Scientist: The target is a clan AA aspartic protease from Armatimonas sp.

Its sequence is: MRISGSVSALSAEVTLSLVLSAGNRRDVAFVVDTGFLGALALPEADLERLGWRVFGQTEATLADGSSCTTLVYEARVAWGEGVLRVAALAMGDRPLLGTALLEECHLGIDFTEGGTVQITPLTR

The starting minibinder is: MRLLMTLYLNEEYLRNAADFFGIDAEDVIRKGIVKARVVTERGKVLLVIITQLGPDRFKAEIFEQ

Computed backbone of the complex, before any changes:
Amino acid sequence: MRISGSVSALSAEVTLSLVLSAGNRRDVAFVVDTGFLGALALPEADLERLGWRVFGQTEATLADGSSCTTLVYEARVAWGEGVLRVAALAMGDRPLLGTALLEECHLGIDFTEGGTVQITPLTR
Amino acid sequence: MRLLMTLYLNEEYLRNAADFFGIDAEDVIRKGIVKARVVTERGKVLLVIITQLGPDRFKAEIFEQ
């Protein structure tokens, strides 16, 4: 499994293939955010269009230290040869990929314009 | 054990979350609390505790072992 992307304006982005409720797939660019401890965060308007069901509400801590209550969706993402079901928090203005999904992965980033971003499994 | 997430649920959300974790939502309503061991698709073992807080209010606490 290898997930790839690039750096633009010092933002490290990768493309994930989301599996929609209808079964079709949609490629979405995510900003890799090692300070976000969840799996995924997406703007609520984006989540409303993907057809995933809502699990409930949770309290999330924002980058400025404040907290908010946000909806949590059952996201489905292609990962390796399978599909993972993970929590996606309805927050922010850009899709984020957090450390819960990066667990047991190597993240490589060349921080220059057009530099490579790669996520690969750690060998065990 | 580390707490990963707390979900606040109405009955509709309870049914979605319980279905996801393989928990019978009616057991939560009937017993007021259910604890379950859940193995994720990546092999991680979670402890999921769902507690009824009121007639249409529940919480689910998800712990990593």

Colleague: Every structure and binding outcome here is computed rather than measured.

Scientist: The first step makes the binder swaps F20K and K44R. Helical F20 rests against the target's F55, E74 and R85, while K44, in the third strand, forms a salt bridge with target E103. Does predicted affinity go up or down?

Colleague: Far down, so the starting design stays. No reliable bound arrangement emerges. Replacing an aromatic ring with a positive charge near R85 may be responsible, but the swaps come together.

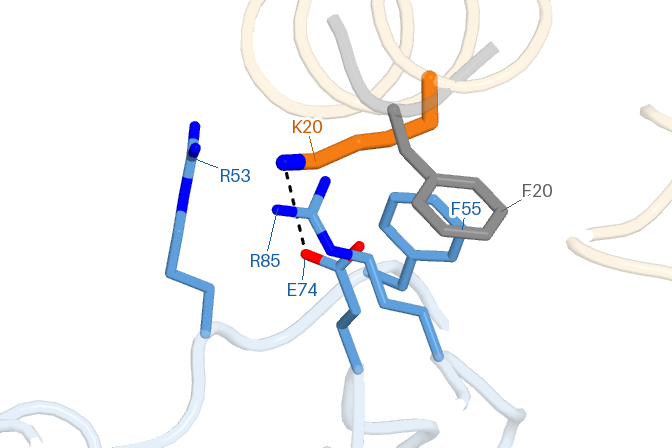
F20K beside target R53, F55, E74 and R85, with the old side chain gray, the new one orange and target residues blue. Throughout, dashed lines are the polar contacts of just the one model drawn; the description keeps to bonds found in a majority of the models.

Scientist: In the binder's first strand, Y8 makes a backbone-to-backbone hydrogen bond with target Q57. Can Y8F out-bind the starting design?

Colleague: No, it ties in the prediction and is left out. Phenylalanine keeps that bond, which doesn't involve tyrosine's hydroxyl.

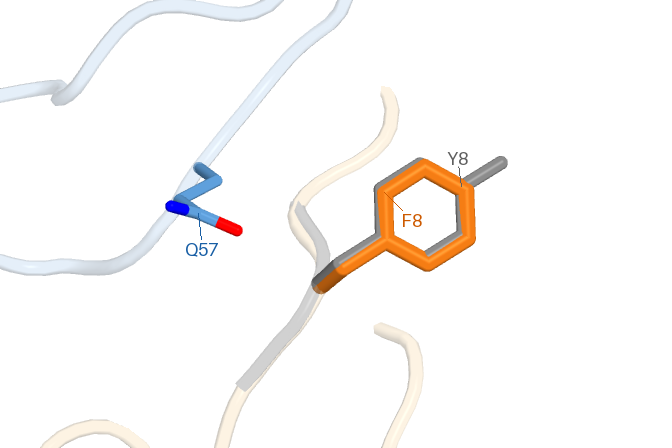
Y8F beside target Q57.

Scientist: Its neighbor L9 only grazes target F55 and G56. Is L9F worth pursuing for binding?

Colleague: No, it is predicted to bind far worse. F9 settles against G56, and binder L7, N16 and A17 gain contact with F55, but binder Y13 loses G56. The larger ring may shift the fit, though these contacts don't readily explain so large a drop.

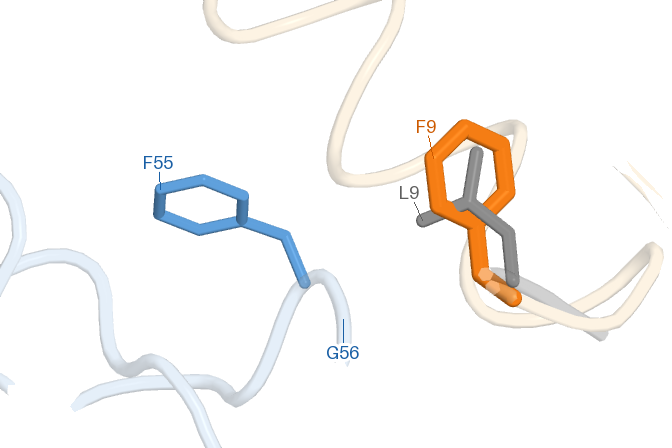
L9F beside target F55 and G56.

Scientist: Will F20D, replacing the ring that lies against target F55, E74 and R85, let the binder engage more strongly?

Colleague: No, much less strongly by the prediction, which finds no convincing complex. Aspartate is probably too short and polar to cover F55, and E74 could repel it.

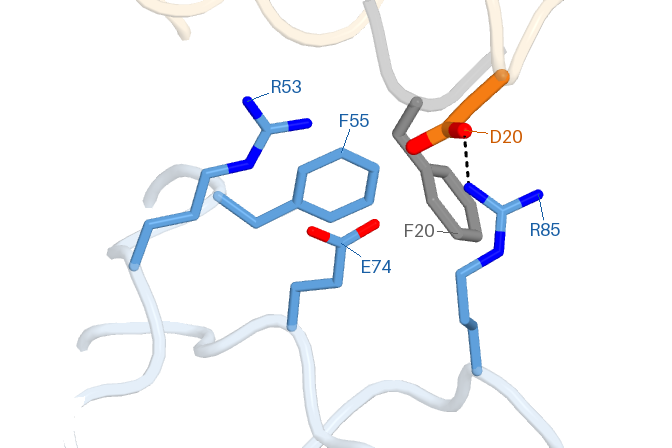
F20D beside target R53, F55, E74 and R85.

Scientist: Y13, on the binder's helix, lies across target V54, F55, G56 and L71. Could you check whether Y13R gives the target a stronger partner?

Colleague: No, a far weaker one is predicted. Arginine retains V54 and F55 but loses G56 and L71. A flexible, charged side chain seems ill suited to this largely nonpolar patch.

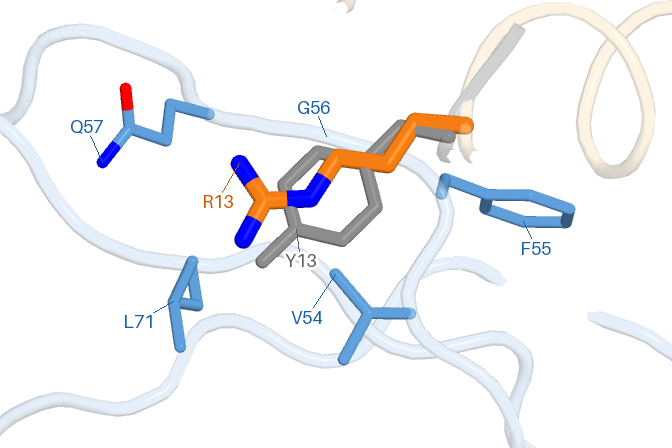
Y13R beside target V54, F55, G56, Q57 and L71.

Scientist: Binder D19 leans on target R53 and pairs with its charge. Loop residue E41 touches target L84 and R85, bonding to the latter's backbone and charged group. Do D19E and E41K together push affinity up or down?

Colleague: Sharply down, as modelled. E19 keeps the salt bridge without the close packing, while K41 trades its old contacts for a hydrogen bond to target V83's backbone. Repulsion from R85 is plausible, but either swap could contribute.

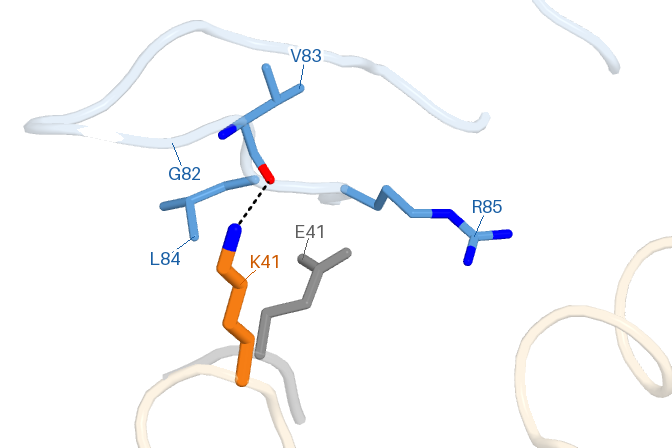
E41K beside target G82, V83, L84 and R85.

Scientist: Next come F20Y and E64R. F20 sits against target F55, E74 and R85, and E64, in the binder's last strand, lies near the similarly negative target E103. Can this variant out-bind the best design so far?

Colleague: Yes, it is predicted to, and both swaps carry forward. Y20 keeps the ring's contacts and adds a hydrogen bond to R85's backbone. R64 forms a salt bridge with E103, and binder K44 gains another with target E104. The added hydroxyl and the charge reversal both look helpful, though their shares can't be separated.

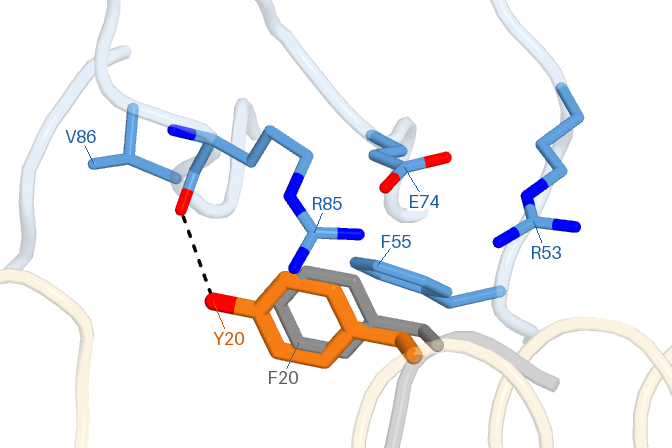
F20Y beside target R53, F55, E74, R85 and V86.

Scientist: A17, on the binder's helix, scarcely reaches target F55. Is A17L worth pursuing?

Colleague: Yes, its computed binding is better, making it the best design so far. Leucine nestles against F55, probably filling nonpolar space that alanine leaves open. Binder L7 also gains contact with target G56, and binder R42 with the side of target L101.

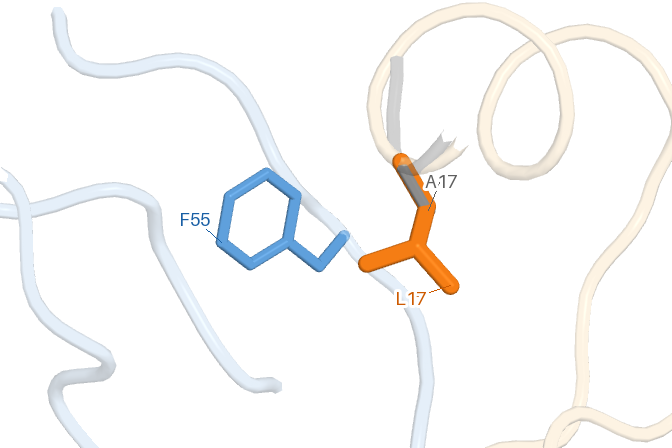
A17L beside target F55.

Scientist: Binder Y8 still bonds to target Q57 through the backbone. Will Y8F let this updated design engage more strongly?

Colleague: No, about as strongly in the model, so tyrosine stays. The bond persists, and the hydroxyl again seems dispensable.

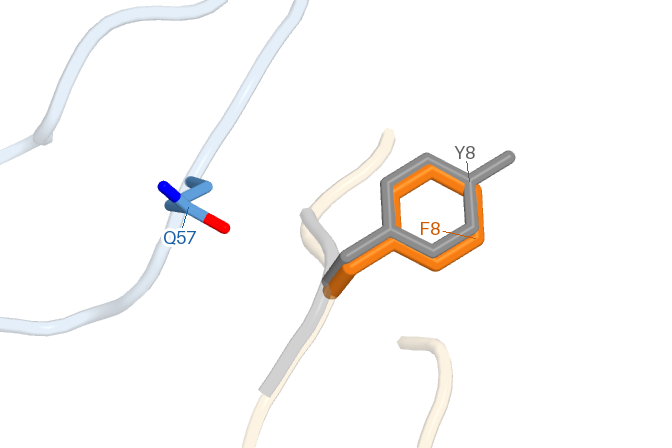
Y8F beside target Q57.

Scientist: V45, in the binder's third strand, has no consistent contact with the target. Does V45I make a stronger partner?

Colleague: No, an equivalent one is expected, and valine stays. Isoleucine makes no lasting contact either, so its extra carbon presumably has nothing to grip.

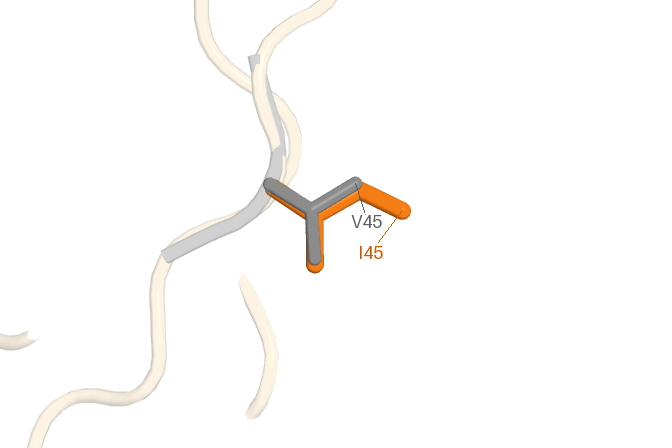
V45I, with no target residue near enough to draw.

Scientist: The next step combines M5L and N16F. Binder M5, in the first strand, touches target V72. Helical N16 rests on target R53 and hydrogen-bonds to the backbone of target V54. Which way does affinity move?

Colleague: Steeply down, the prediction says, with no trustworthy placement of the binder. Phenylalanine's side chain cannot hydrogen-bond as asparagine's does, and branched leucine may fit less well than flexible methionine. Either could matter.

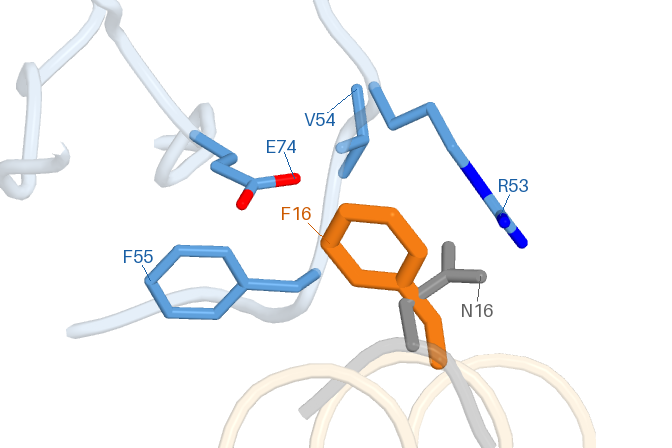
N16F beside target R53, V54, F55 and E74.

Scientist: Binder D19 lies against target R53 in a salt bridge, and binder K44 pairs with target E103 and E104. Can D19S with K44S out-bind the best design so far?

Colleague: No, it falls short in the prediction. S19 hydrogen-bonds to R53, while S44 only brushes E103. Short, neutral serines likely give up useful charge attraction, though the cost at each site is unclear.

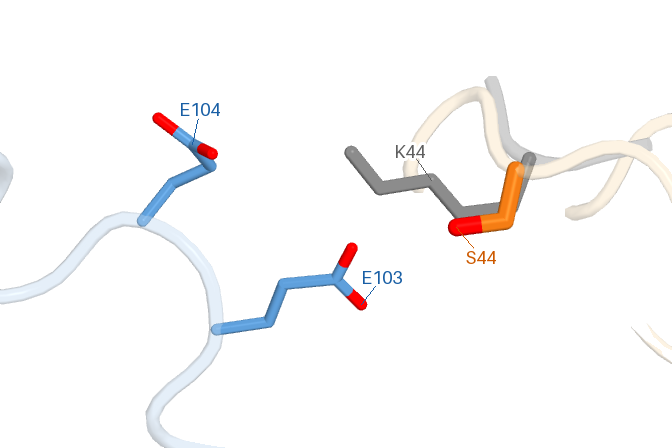
K44S beside target E103 and E104.

Scientist: Binder Y20 contacts target F55, E74 and R85, including R85's backbone, and binder R64 pairs with target E103. Is Y20L with R64E worth pursuing?

Colleague: No, modelled binding is far worse. L20 keeps F55 and R85 but loses E74 and the hydrogen bond, and E64 again puts like charges together. Binder K44 loses target E104 and binder L7 loses target G56, although binder N16 and E41 gain target F55 and L84, respectively. Losing the ring and restoring the repulsion may both hurt.

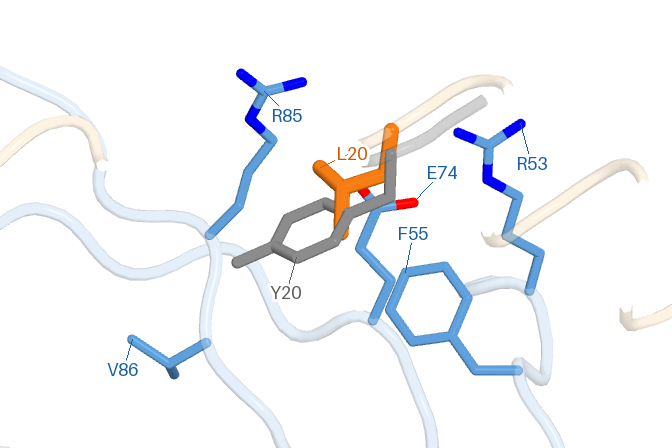
Y20L beside target R53, F55, E74, R85 and V86.

Scientist: Will Y8N, at the position whose backbone pairs with target Q57, let the binder engage more strongly?

Colleague: No, predicted strength is about the same, so Y8 remains. Asparagine preserves the bond without any ring, suggesting this position works mainly through its backbone.

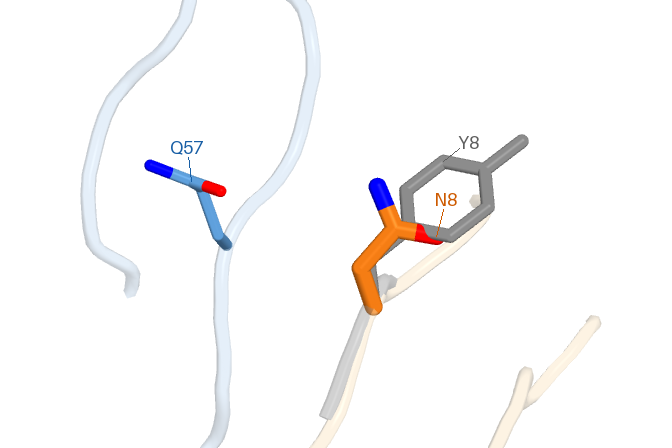
Y8N beside target Q57.

Scientist: Binder Y13 now covers target V54, F55 and G56, and binder L17 also meets F55. Do Y13T and L17I give the target a stronger partner?

Colleague: No, a comparable one by computation, and neither is kept. Both new residues hold those contacts, though binder Y20 loses target E74. Position 13 apparently needs no ring, at least alongside I17. Unlike arginine, threonine is uncharged and retains G56.

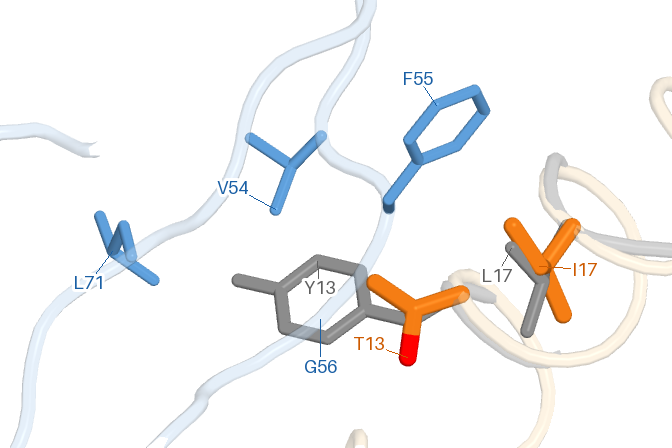
Y13T and L17I beside target V54, F55, G56 and L71.

Scientist: Binder K44 bridges to target E103 and E104. In your view, does K44R alone push affinity up or down?

Colleague: Neither direction, it seems from the prediction, so lysine stays. Arginine concentrates on E103, with packing, a salt bridge and a backbone hydrogen bond. Binder E41 gains target L84, while binder Y20 loses target E74 and binder R42 loses its bond to E103. Either positive residue seems adequate, which points toward F20K as the trouble in the first step.

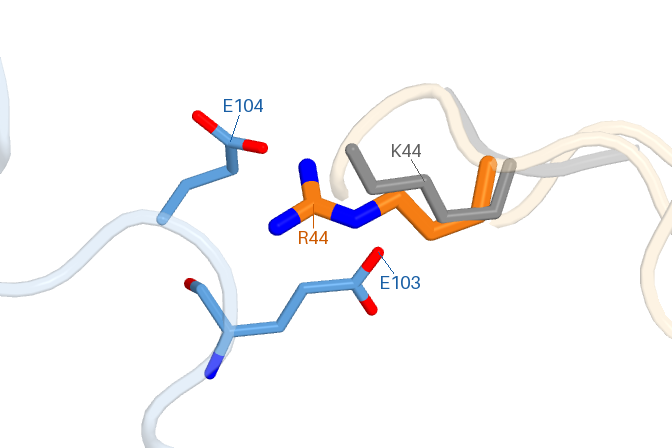
K44R beside target E103 and E104.

Scientist: Binder E41 holds target R85 by a salt bridge and a hydrogen bond to its backbone. Can E41W out-bind the best design so far?

Colleague: No, the model gives a tie, and glutamate stays. Tryptophan lies against target W79 and L84 instead, while binder R42 loses its packing against target L84 and L101 and its bond to target A100. New nonpolar contact may roughly offset those losses.

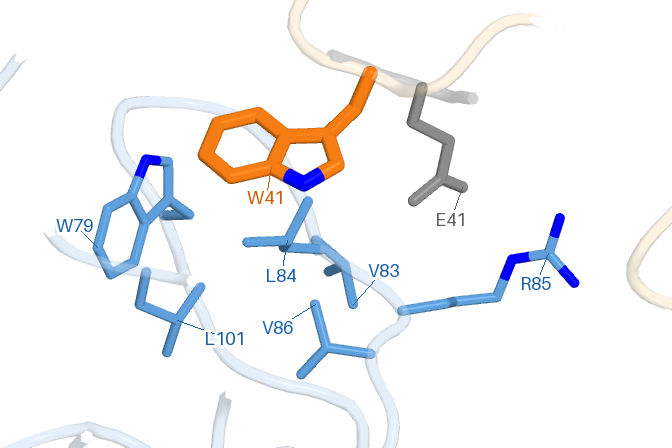
E41W beside target W79, V83, L84, R85, V86 and L101.

Scientist: Binder M5 touches target V72, and binder R64 pairs with target E103. Is M5H with R64V worth pursuing?

Colleague: No, it is expected to bind much worse. Neither replacement keeps a stable contact, and binder L7, Y20 and K44 lose target G56, E74 and E104, respectively. Lost nonpolar contact and lost charge pairing could each contribute.

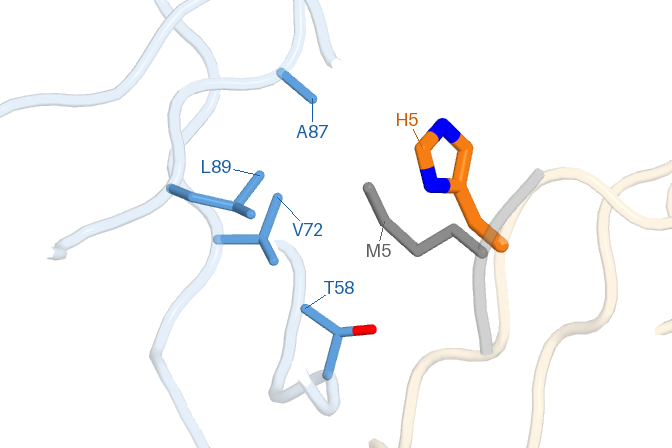
M5H beside target T58, V72, A87 and L89.

Scientist: Will M5W alone, replacing the methionine against target V72, let the binder engage more strongly?

Colleague: No, less strongly, as predicted. Tryptophan leaves V72 for target T58, A87 and L89, while binder L7 loses target G56 and binder Y20 loses target E74. Its bulk probably nudges the binder out of place.

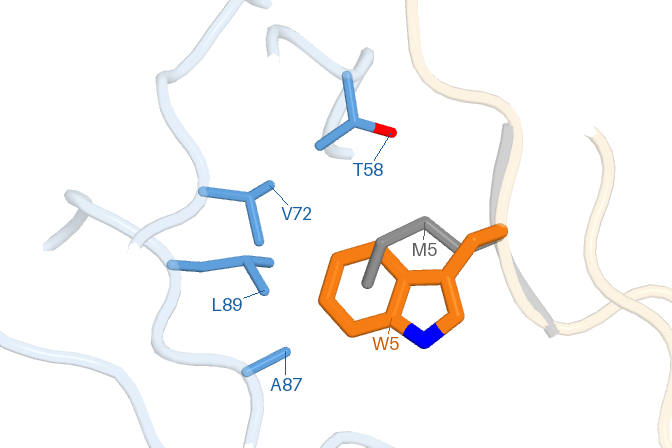
M5W beside target T58, V72, A87 and L89.

Scientist: Which design comes out best overall?

Colleague: The one carrying A17L, F20Y and E64R. It has a confidently modelled interface and is predicted to bind far better than the start.

Its sequence is: MRLLMTLYLNEEYLRNLADYFGIDAEDVIRKGIVKARVVTERGKVLLVIITQLGPDRFKAEIFRQ

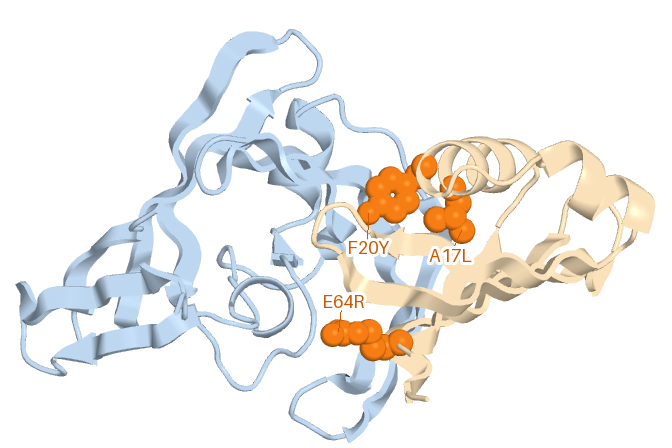
The whole final complex, with the target pale blue, the binder pale orange and the side chains that differ from the start as orange spheres.

Scientist: So what does this target want from a binder?

Colleague: The predictions favor a binder strand laid along the target's, with T6 and Y8 making backbone hydrogen bonds to target T58 and Q57, and nonpolar M5 and L7 covering target V72. The side chain at binder position 8 seems to matter little.

They also favor uncharged helix residues around target F55: leucine over alanine at 17, an aromatic ring at 20, where tyrosine also bonds to target R85's backbone, and a residue at 13 that reaches target V54 through G56. Nearby, binder N16 and D19 hold target R53.

Positive side chains at binder 44 and 64 appear to suit the target's acidic E103 and E104, while binder R42 bonds to the neighboring target backbone. Binder position 41 accepts either glutamate facing target R85 or tryptophan against target W79 and L84.

The predictions argue against charge at binder 13 or 20, phenylalanine at 9 and tryptophan at 5. From paired swaps, and so less certainly, they also discourage lysine at 41, replacing N16 with a ring, and giving up the salt bridges at 19, 44 and 64.